# A nanobody against a PemK/MazF family toxin

The nanobody covered a surface made of a short strand, a neighbouring loop and the N-terminus of its target, a PemK/MazF family toxin from a type II toxin-antitoxin system of Alphaproteobacteria. All structures and outcomes here were computed, with each verdict set by a predicted interface score and none by experiment.

Target: MPTFEVGQIVSVPFPYVEVTTTRRRPALVVSQGLGDNNALVWVLMITSSDNRAWPGDVIIPEKSAVTGLRSSSVVRTAKIATVEASAVRAIGKLEPDTMTTVRDALRTALWL

Starting nanobody: EVQLVESGGGLVQAGGSLRLSCVASGITLKDKLLAWYRQPPGNERDWVATIIRDRTVYADSVKGRFTVSRDNAKNTLYLQMNSLEPEDTATYYCWDVDDDIWGQGTLVTVSS

In silico complex, binder last:
């Protein structure tokens, strides 16, 4: 089982089982292990900045060598998902300044 | 048939260097999001490094010592490991993140 930590950019399975491919999507880890035996984790989905912007999107700087993303992307803070911790596979990490912006957006959305 | 085959593992003294190769067949590695992982004996698989195009990102534990590269003409991913330490002992895997394909691994043992 791969290890993970908050602030990592990870690859997660796309749950669309009718498609012939095992699509994986980029996401940002925002929690520790959760639930029974820490088997679950919360992630925010990452999508291309070419898509229509949503309120709360956090831009990932293009020149971030620490992200492991192939293109200009945003953290879509409105798209939180619960995934199996065993399915999370690290591919990079978010810069601390950007992670602070994400944390602030989450606090606002969660009324914390 | 799609395969990734790692090679180049072996026994090396601490402070030494080793270069791992991951040769792909059935797919082209050009423009793929590719990663190296390692699994120490009795432990979980850990992310080591990711490469996409000309961008690389490394786990903190290997930064400055390991270098990932890709030779598109040979359809091969490389991991150059310098200044090896006993804690680098692990089975090393290459991973095609886009296609979710793993190699079978190559064992690296670093003796003190």
């Amino acid at each position: 089982m791969p290890t993970f930590e908050v602030g990592q950019i990870v690859s997660v399975p796309f749950p669309y089982v009718e498609v012939t491919t095992t699509r994986r999507r980029p996401a940002l880890v925002v929690s520790q292990g959760l639930g029974d035996n820490n088997a679950l984790v919360w992630v925010l989905m990452i999508t291309s900045s070419d898509n229509r912007a949503w309120p709360g999107d956090v831009i990932i700087p293009e020149k971030s060598a620490v992200t492991g993303l192939r293109s200009s992307s945003v953290v879509r803070t409105a798209k939180i998902a619960t995934v199996e911790a065993s399915a999370v596979r690290a591919i990079g990490k978010l810069e601390p300044d950007t992670m602070t912006t994400v944390r602030d957006a989450l606090r606002t959305a969660l009324w914390l | 048939e799609v395969q990734l085959v790692e090679s180049g593992g072996g026994l090396v003294q601490a402070g030494g260097s080793l270069r791992l190769s991951c040769v792909a067949s059935g797919i082209t590695l050009k423009d793929k999001l590719l990663a190296w992982y390692r699994q120490p004996p009795g432990n979980e698989r850990d992310w080591v490094a990711t490469i996409i195009r000309d961008r690389t990102v490394y786990a903190d534990s290997v930064k400055g010592r390991f270098t990932v590269s890709r030779d598109n003409a040979k359809n091969t991913l490389y991991l150059q490991m310098n200044s090896l330490e006993p804690e680098d002992t692990a089975t090393y895997y290459c991973w095609d993140v886009d296609d979710d394909i793993w190699g079978q691994g190559t064992l690296v043992t670093v003796s003190s």

Numbering runs sequentially along each chain, without an antibody scheme. At the start, binder Y37, W47, T50, W95, V97, D100 and W102 gathered around the target strand from R89 to G92. Binder D31, I52, R55, V57 and D98 met the target stretch from E62 to R70, while E44 and D46 reached its N-terminus. Each trial mutated the best nanobody so far, called the reference.

## Around the target's R89 and R70

Trial 1 made D100->N in CDR3, where the aspartate formed a salt bridge with target R89. The variant was inferior by the score. N100 had no steady partner. Since asparagine has nearly the shape of aspartate without its charge, the charge pairing was probably what mattered.

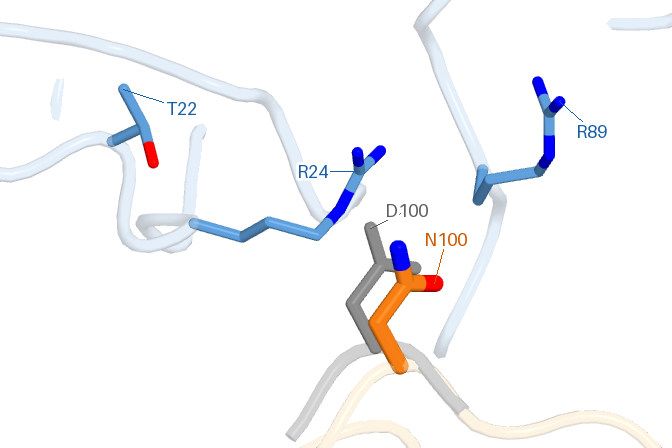
D100->N near target T22, R24 and R89, with the old side chain gray, the new one orange and target residues blue. In every panel, a dashed line is a polar contact in that particular model; the description keeps to bonds found in a majority of the models.

Trial 2 combined D31->N in CDR1 with I52->V in CDR2. D31 made a backbone hydrogen bond to target R70, and I52 lay against the same arginine. The score was essentially unchanged, and the reference stayed. Both contacts survived, plausibly because a backbone bond depends little on the side chain and valine is only one carbon shorter than isoleucine.

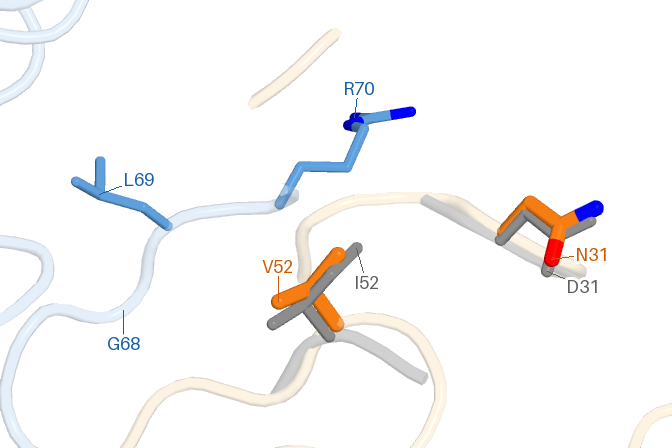
I52->V and D31->N beside target G68, L69 and R70.

In trial 3, R55->Y replaced a CDR2 arginine that hydrogen-bonded to the backbone of target E62. By the score, it was inferior to the reference. Y55 made no lasting contact. A rigid ring may have fitted poorly where a flexible side chain had reached the target, though the lost bond need not have been the cause.

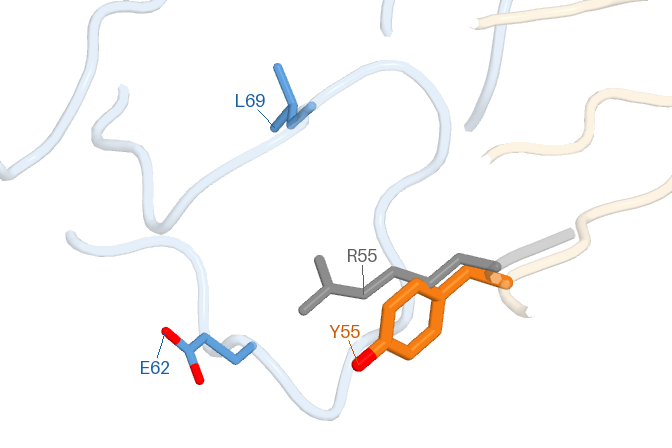
R55->Y with target E62 and L69.

Trial 4 tested V97->K, at a CDR3 valine that rested on target I91. This design scored as inferior. K97 only grazed target S11 and I91, although binder L33 gained a contact with I91. A charged side chain was probably a poor substitute in this hydrophobic pairing.

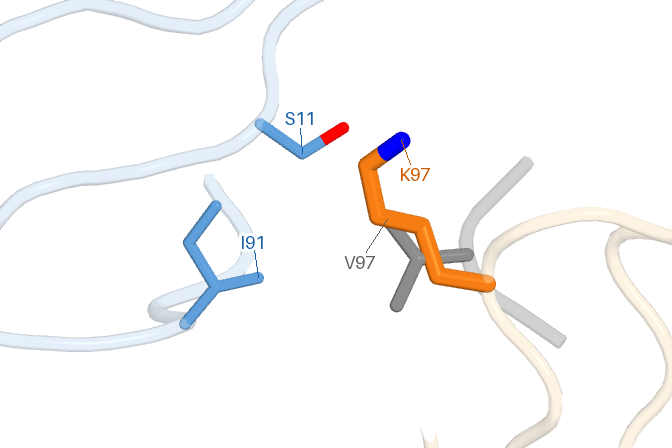
V97->K near target S11 and I91.

Trial 5 paired I52->A with D100->R, changing the residue lying against target R70 and the one bridging to target R89. The pair was far inferior by the score, and the nanobody could no longer be placed reliably. Repulsion between R100 and target R89 is a reasonable suspect, but alanine also removed packing surface, and the two effects could not be separated.

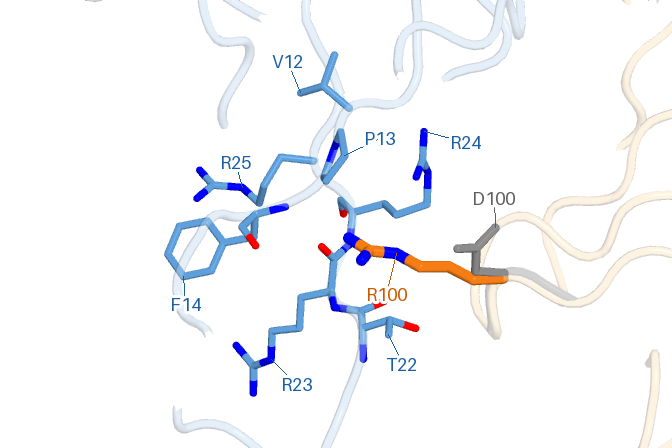
D100->R overlaid on the reference pose, near target V12 to F14 and T22 to R25.

Trial 6 changed the same partners of target R70 and R89, using I52->P and D100->F. The score rated it far inferior. No dependable binding arrangement emerged. Proline may have distorted CDR2, and phenylalanine cannot form a salt bridge, so either or both could have been responsible.

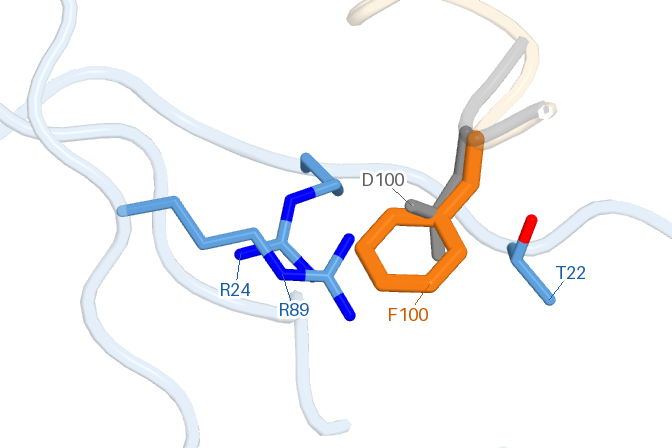
D100->F overlaid on the reference pose, beside target T22, R24 and R89.

## The backbone of target I91 and the interface rim

Trial 7 made T50->S in CDR2. The threonine both hydrogen-bonded to the backbone of target I91 and packed against that residue. The variant scored level with the reference and was not kept. S50 retained the bond but lost the packing, while binder V57 picked up target G92. Threonine's methyl group therefore seemed dispensable as long as the hydroxyl remained.

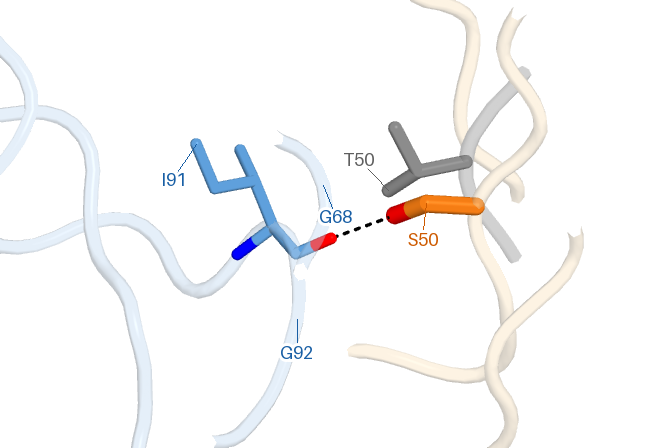
T50->S with target G68, I91 and G92.

Trial 8 brought together T50->V, at the hydrogen bond to target I91, and I52->K, at the contact with target R70. The result was far inferior by the score, with no trustworthy placement to inspect. Valine has threonine's shape without its hydroxyl, and lysine would put a positive charge near R70. Both were plausible liabilities, and neither was tested alone.

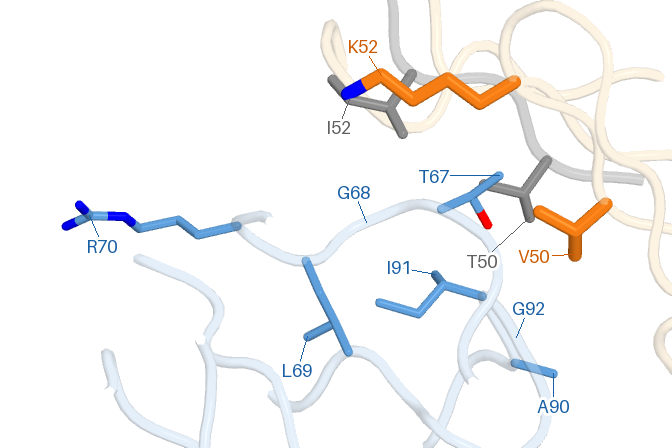
T50->V and I52->K with target T67 to R70 and A90 to G92.

In trial 9, T50->I was the only change, again replacing the threonine bonded to target I91. It proved far inferior by the score. The position of the nanobody became uncertain, this time through residue 50 alone. Isoleucine probably crowded the site while leaving a polar backbone group without a partner.

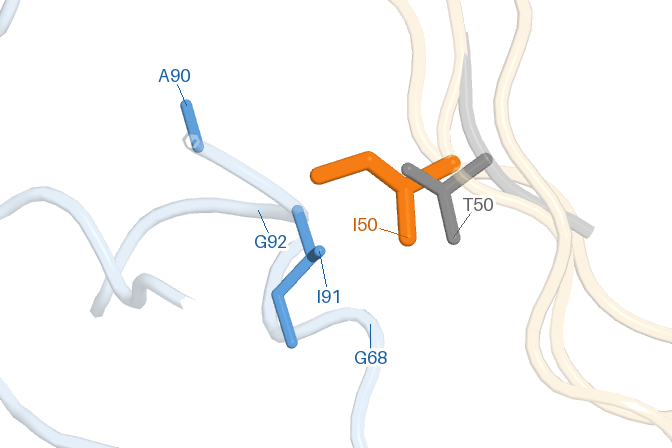
T50->I overlaid on the reference pose, near target G68 and A90 to G92.

Trial 10 made K32->Q at a CDR1 lysine with no steady target contact. The score hardly moved, and the lysine was retained. Q32 also found no partner, although binder V57 gained a contact with target G92. This side chain appeared to contribute little to the interface.

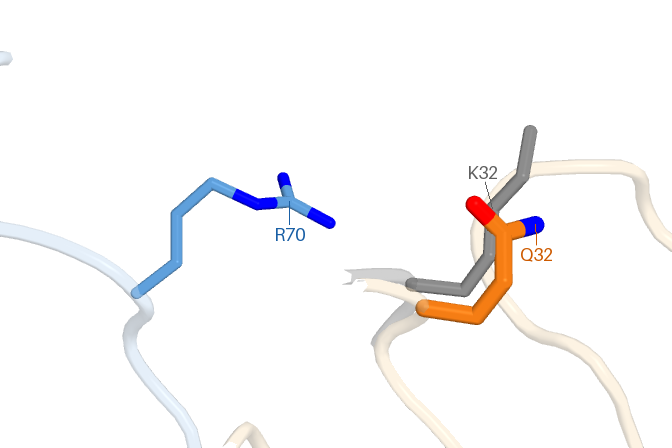
K32->Q with target R70.

Trial 11 tried T50->M, exchanging the hydroxyl that met the target I91 backbone for a long, flexible side chain. By the score it was far inferior, and the prediction gave no reliable complex. Methionine lacks isoleucine's branching yet fared similarly, which pointed to added bulk or the missing hydroxyl as the likely problem.

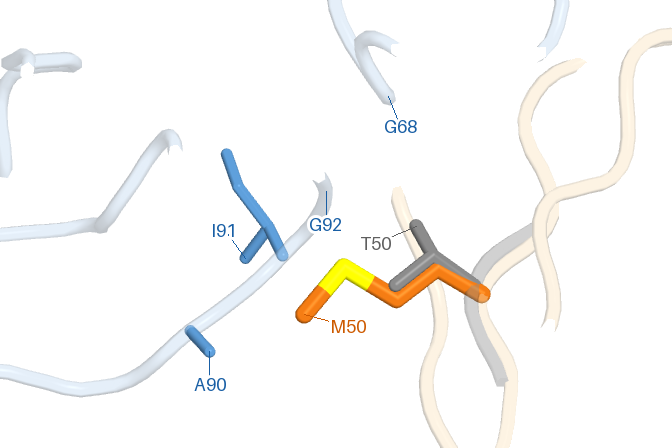
T50->M overlaid on the reference pose, beside target G68 and A90 to G92.

Trial 12 made T56->S, at a CDR2 residue that only brushed target A65. The two designs were comparable by the score. S56 kept that glancing contact, and binder V57 again reached target G92. The methyl group apparently did little at this rim position, and the starting design remained the reference.

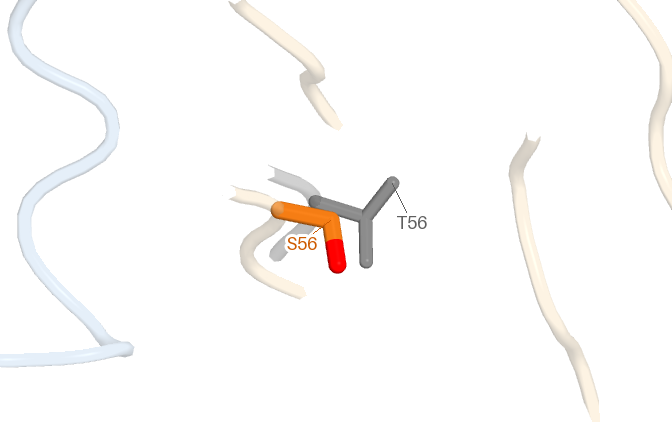
T56->S, with no target residue near enough to be drawn.

## Along the target's V66 to R70 loop

Trial 13 introduced D98->Y in CDR3, where the aspartate formed a salt bridge with target R70. It was superior by the score and became the reference. Y98 lay against target R24, R25, P26 and T67 and hydrogen-bonded to the T67 backbone, while binder L33 gained a contact with target V66. The broad ring and its new bond probably more than repaid the lost salt bridge.

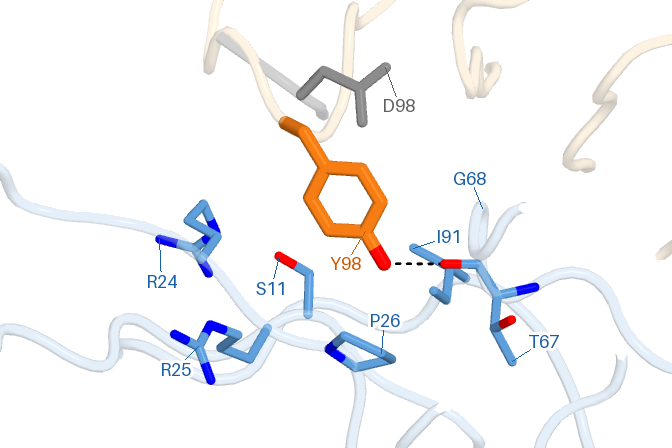
D98->Y among target S11, R24 to P26, T67, G68 and I91.

Trial 14 combined L33->Y in CDR1 with W95->M in CDR3. In the new reference, L33 touched target V66 and G68, and W95 leaned on target R89. The combination was inferior by the score. Y33 hydrogen-bonded to the backbone of target G68 and R70 and packed against both and I91, while M95 still met R89.

The nanobody also shifted. Its Y37 and R45 gained contacts at the target's N-terminus, but W47 lost target I91 and G92, and T50 lost V66. Those losses may have outweighed the new bonds, though the shift could not be assigned to either mutation.

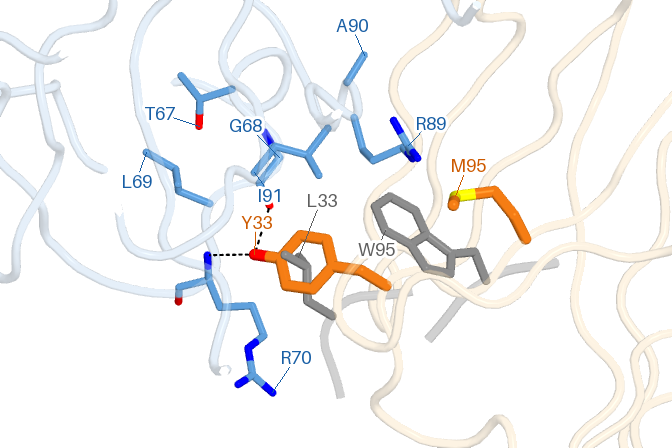
L33->Y and W95->M with target T67 to R70 and R89 to I91.

Trial 15 made I52->Y, at an isoleucine that now rested on target V66 and G68. The score rated the variant superior, so Y52 joined Y98 in the reference. The tyrosine covered target G68 and L69 and hydrogen-bonded to the G68 backbone. Glycine leaves its backbone accessible, which probably suited a flat ring with a polar tip. The gain came even though binder D60 lost its salt bridge with target K93 and binder R53 drew near the similarly charged target R70.

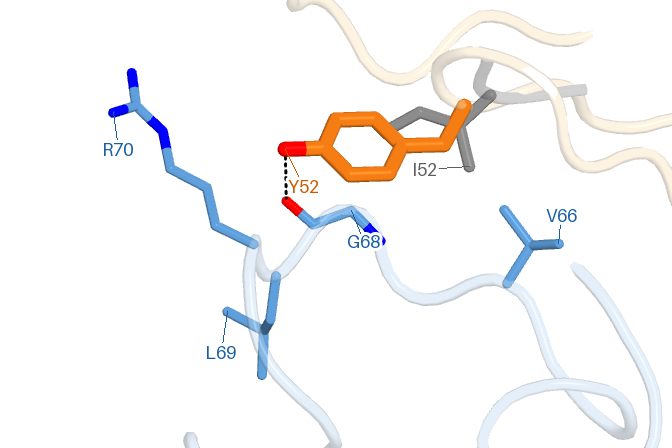
I52->Y beside target V66, G68, L69 and R70.

## CDR2 and the CDR3 flank

Trial 16 tested R55->N. By then the arginine engaged target E62 through packing, a salt bridge and a hydrogen bond to its backbone. The score was about equal, and the reference stood. N55 merely skimmed target K63 and V66, and binder Y98 lost its packing against target T67. The E62 contacts thus seemed less valuable than they looked, at least in this background.

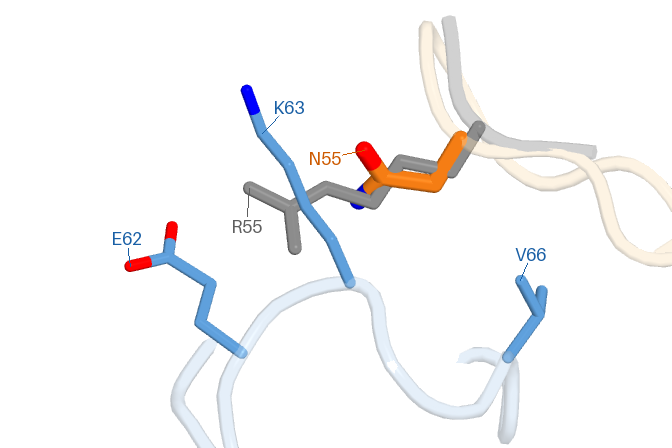
R55->N with target E62, K63 and V66.

Trial 17 paired T50->N, at the bond to the target I91 backbone, with R53->L, at the arginine close to target R70. The design was far inferior by the score and had no well-defined placement. Asparagine can form hydrogen bonds, but its size and geometry differ from threonine's. Earlier results made position 50 the likelier culprit, without clearing R53->L.

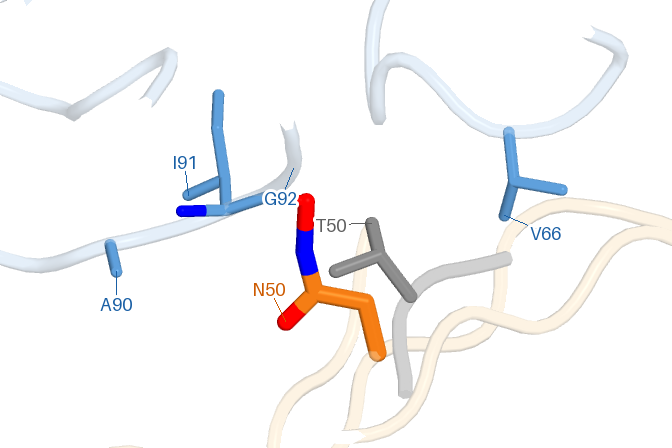
T50->N near target V66 and A90 to G92.

Trial 18 made R53->K alone, keeping a positive charge at the position near target R70. It was on a par with the reference by the score and was not carried forward. K53 had no steady target contact, which suggested that the proximity of the two arginines had cost little overall.

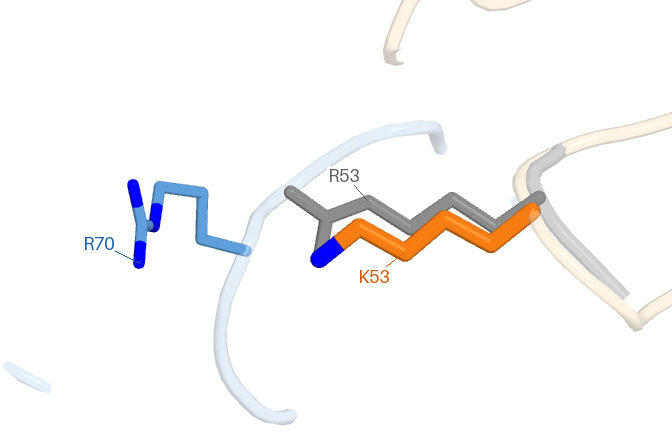
R53->K with target R70.

Trial 19 combined R55->L with Y98->L. R55 was engaged with target E62, while Y98 covered target R24 to P26 and bonded to the T67 backbone. This variant was superior by the score and became the reference. L55 settled against target K63, and L98 touched target R25 and made a backbone-to-backbone hydrogen bond with R24.

Elsewhere, binder D99 gained a salt bridge with target R23, W95 reached target S11, and R53 bonded to the target R70 backbone, although Y52 lost its bond to G68. The smaller residue at 98 may have let CDR3 lie closer to the target's main chain, but neither leucine was tested separately.

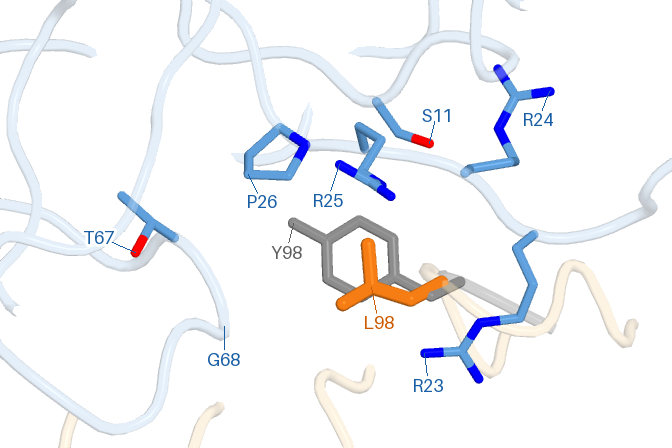
Y98->L among target S11, R23 to P26, T67 and G68.

## The whole interface

The best design came from trial 19 and carried I52->Y, R55->L and D98->L relative to the start. It was far superior to the starting nanobody by the score, and its interface was predicted with confidence.

Final nanobody: EVQLVESGGGLVQAGGSLRLSCVASGITLKDKLLAWYRQPPGNERDWVATIYRDLTVYADSVKGRFTVSRDNAKNTLYLQMNSLEPEDTATYYCWDVLDDIWGQGTLVTVSS

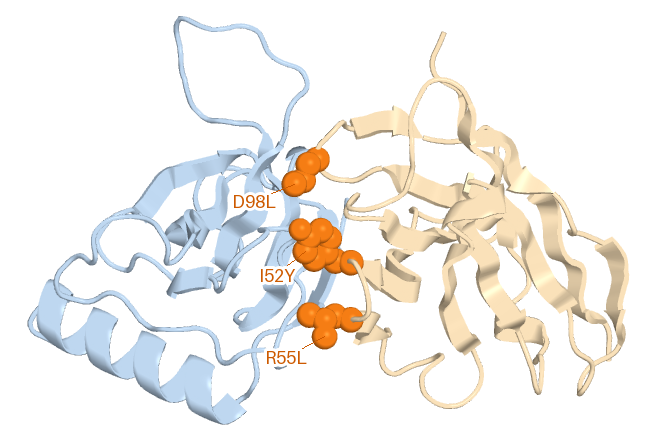
The final complex, with the target pale blue, the binder pale orange and side chains that differ from the start as orange spheres.

Along the target's R89 to G92 strand, the predictions favored a small hydroxyl side chain, threonine or serine, at binder position 50, a hydrophobic residue such as valine at 97 against I91, and a negative charge at 100 facing R89. Binder Y37, W47, W95 and W102 formed an aromatic surround, although none was mutated alone.

At the target loop, they favored tyrosine at binder position 52, over G68 and L69. At 98 they preferred a side chain that packed toward target R24 and R25 to the aspartate paired with R70, with leucine doing best when accompanied by leucine at 55. Binder positions 31, 32, 53 and 56 tolerated conservative changes without benefit.

The predictions argued against larger or nonpolar residues at 50, lysine at 97, losing the charge at 100 and, in the starting background, tyrosine at 55. They also disfavored the L33->Y and W95->M pair, whose extra hydrogen bonds came with the loss of W47's packing against target I91 and G92.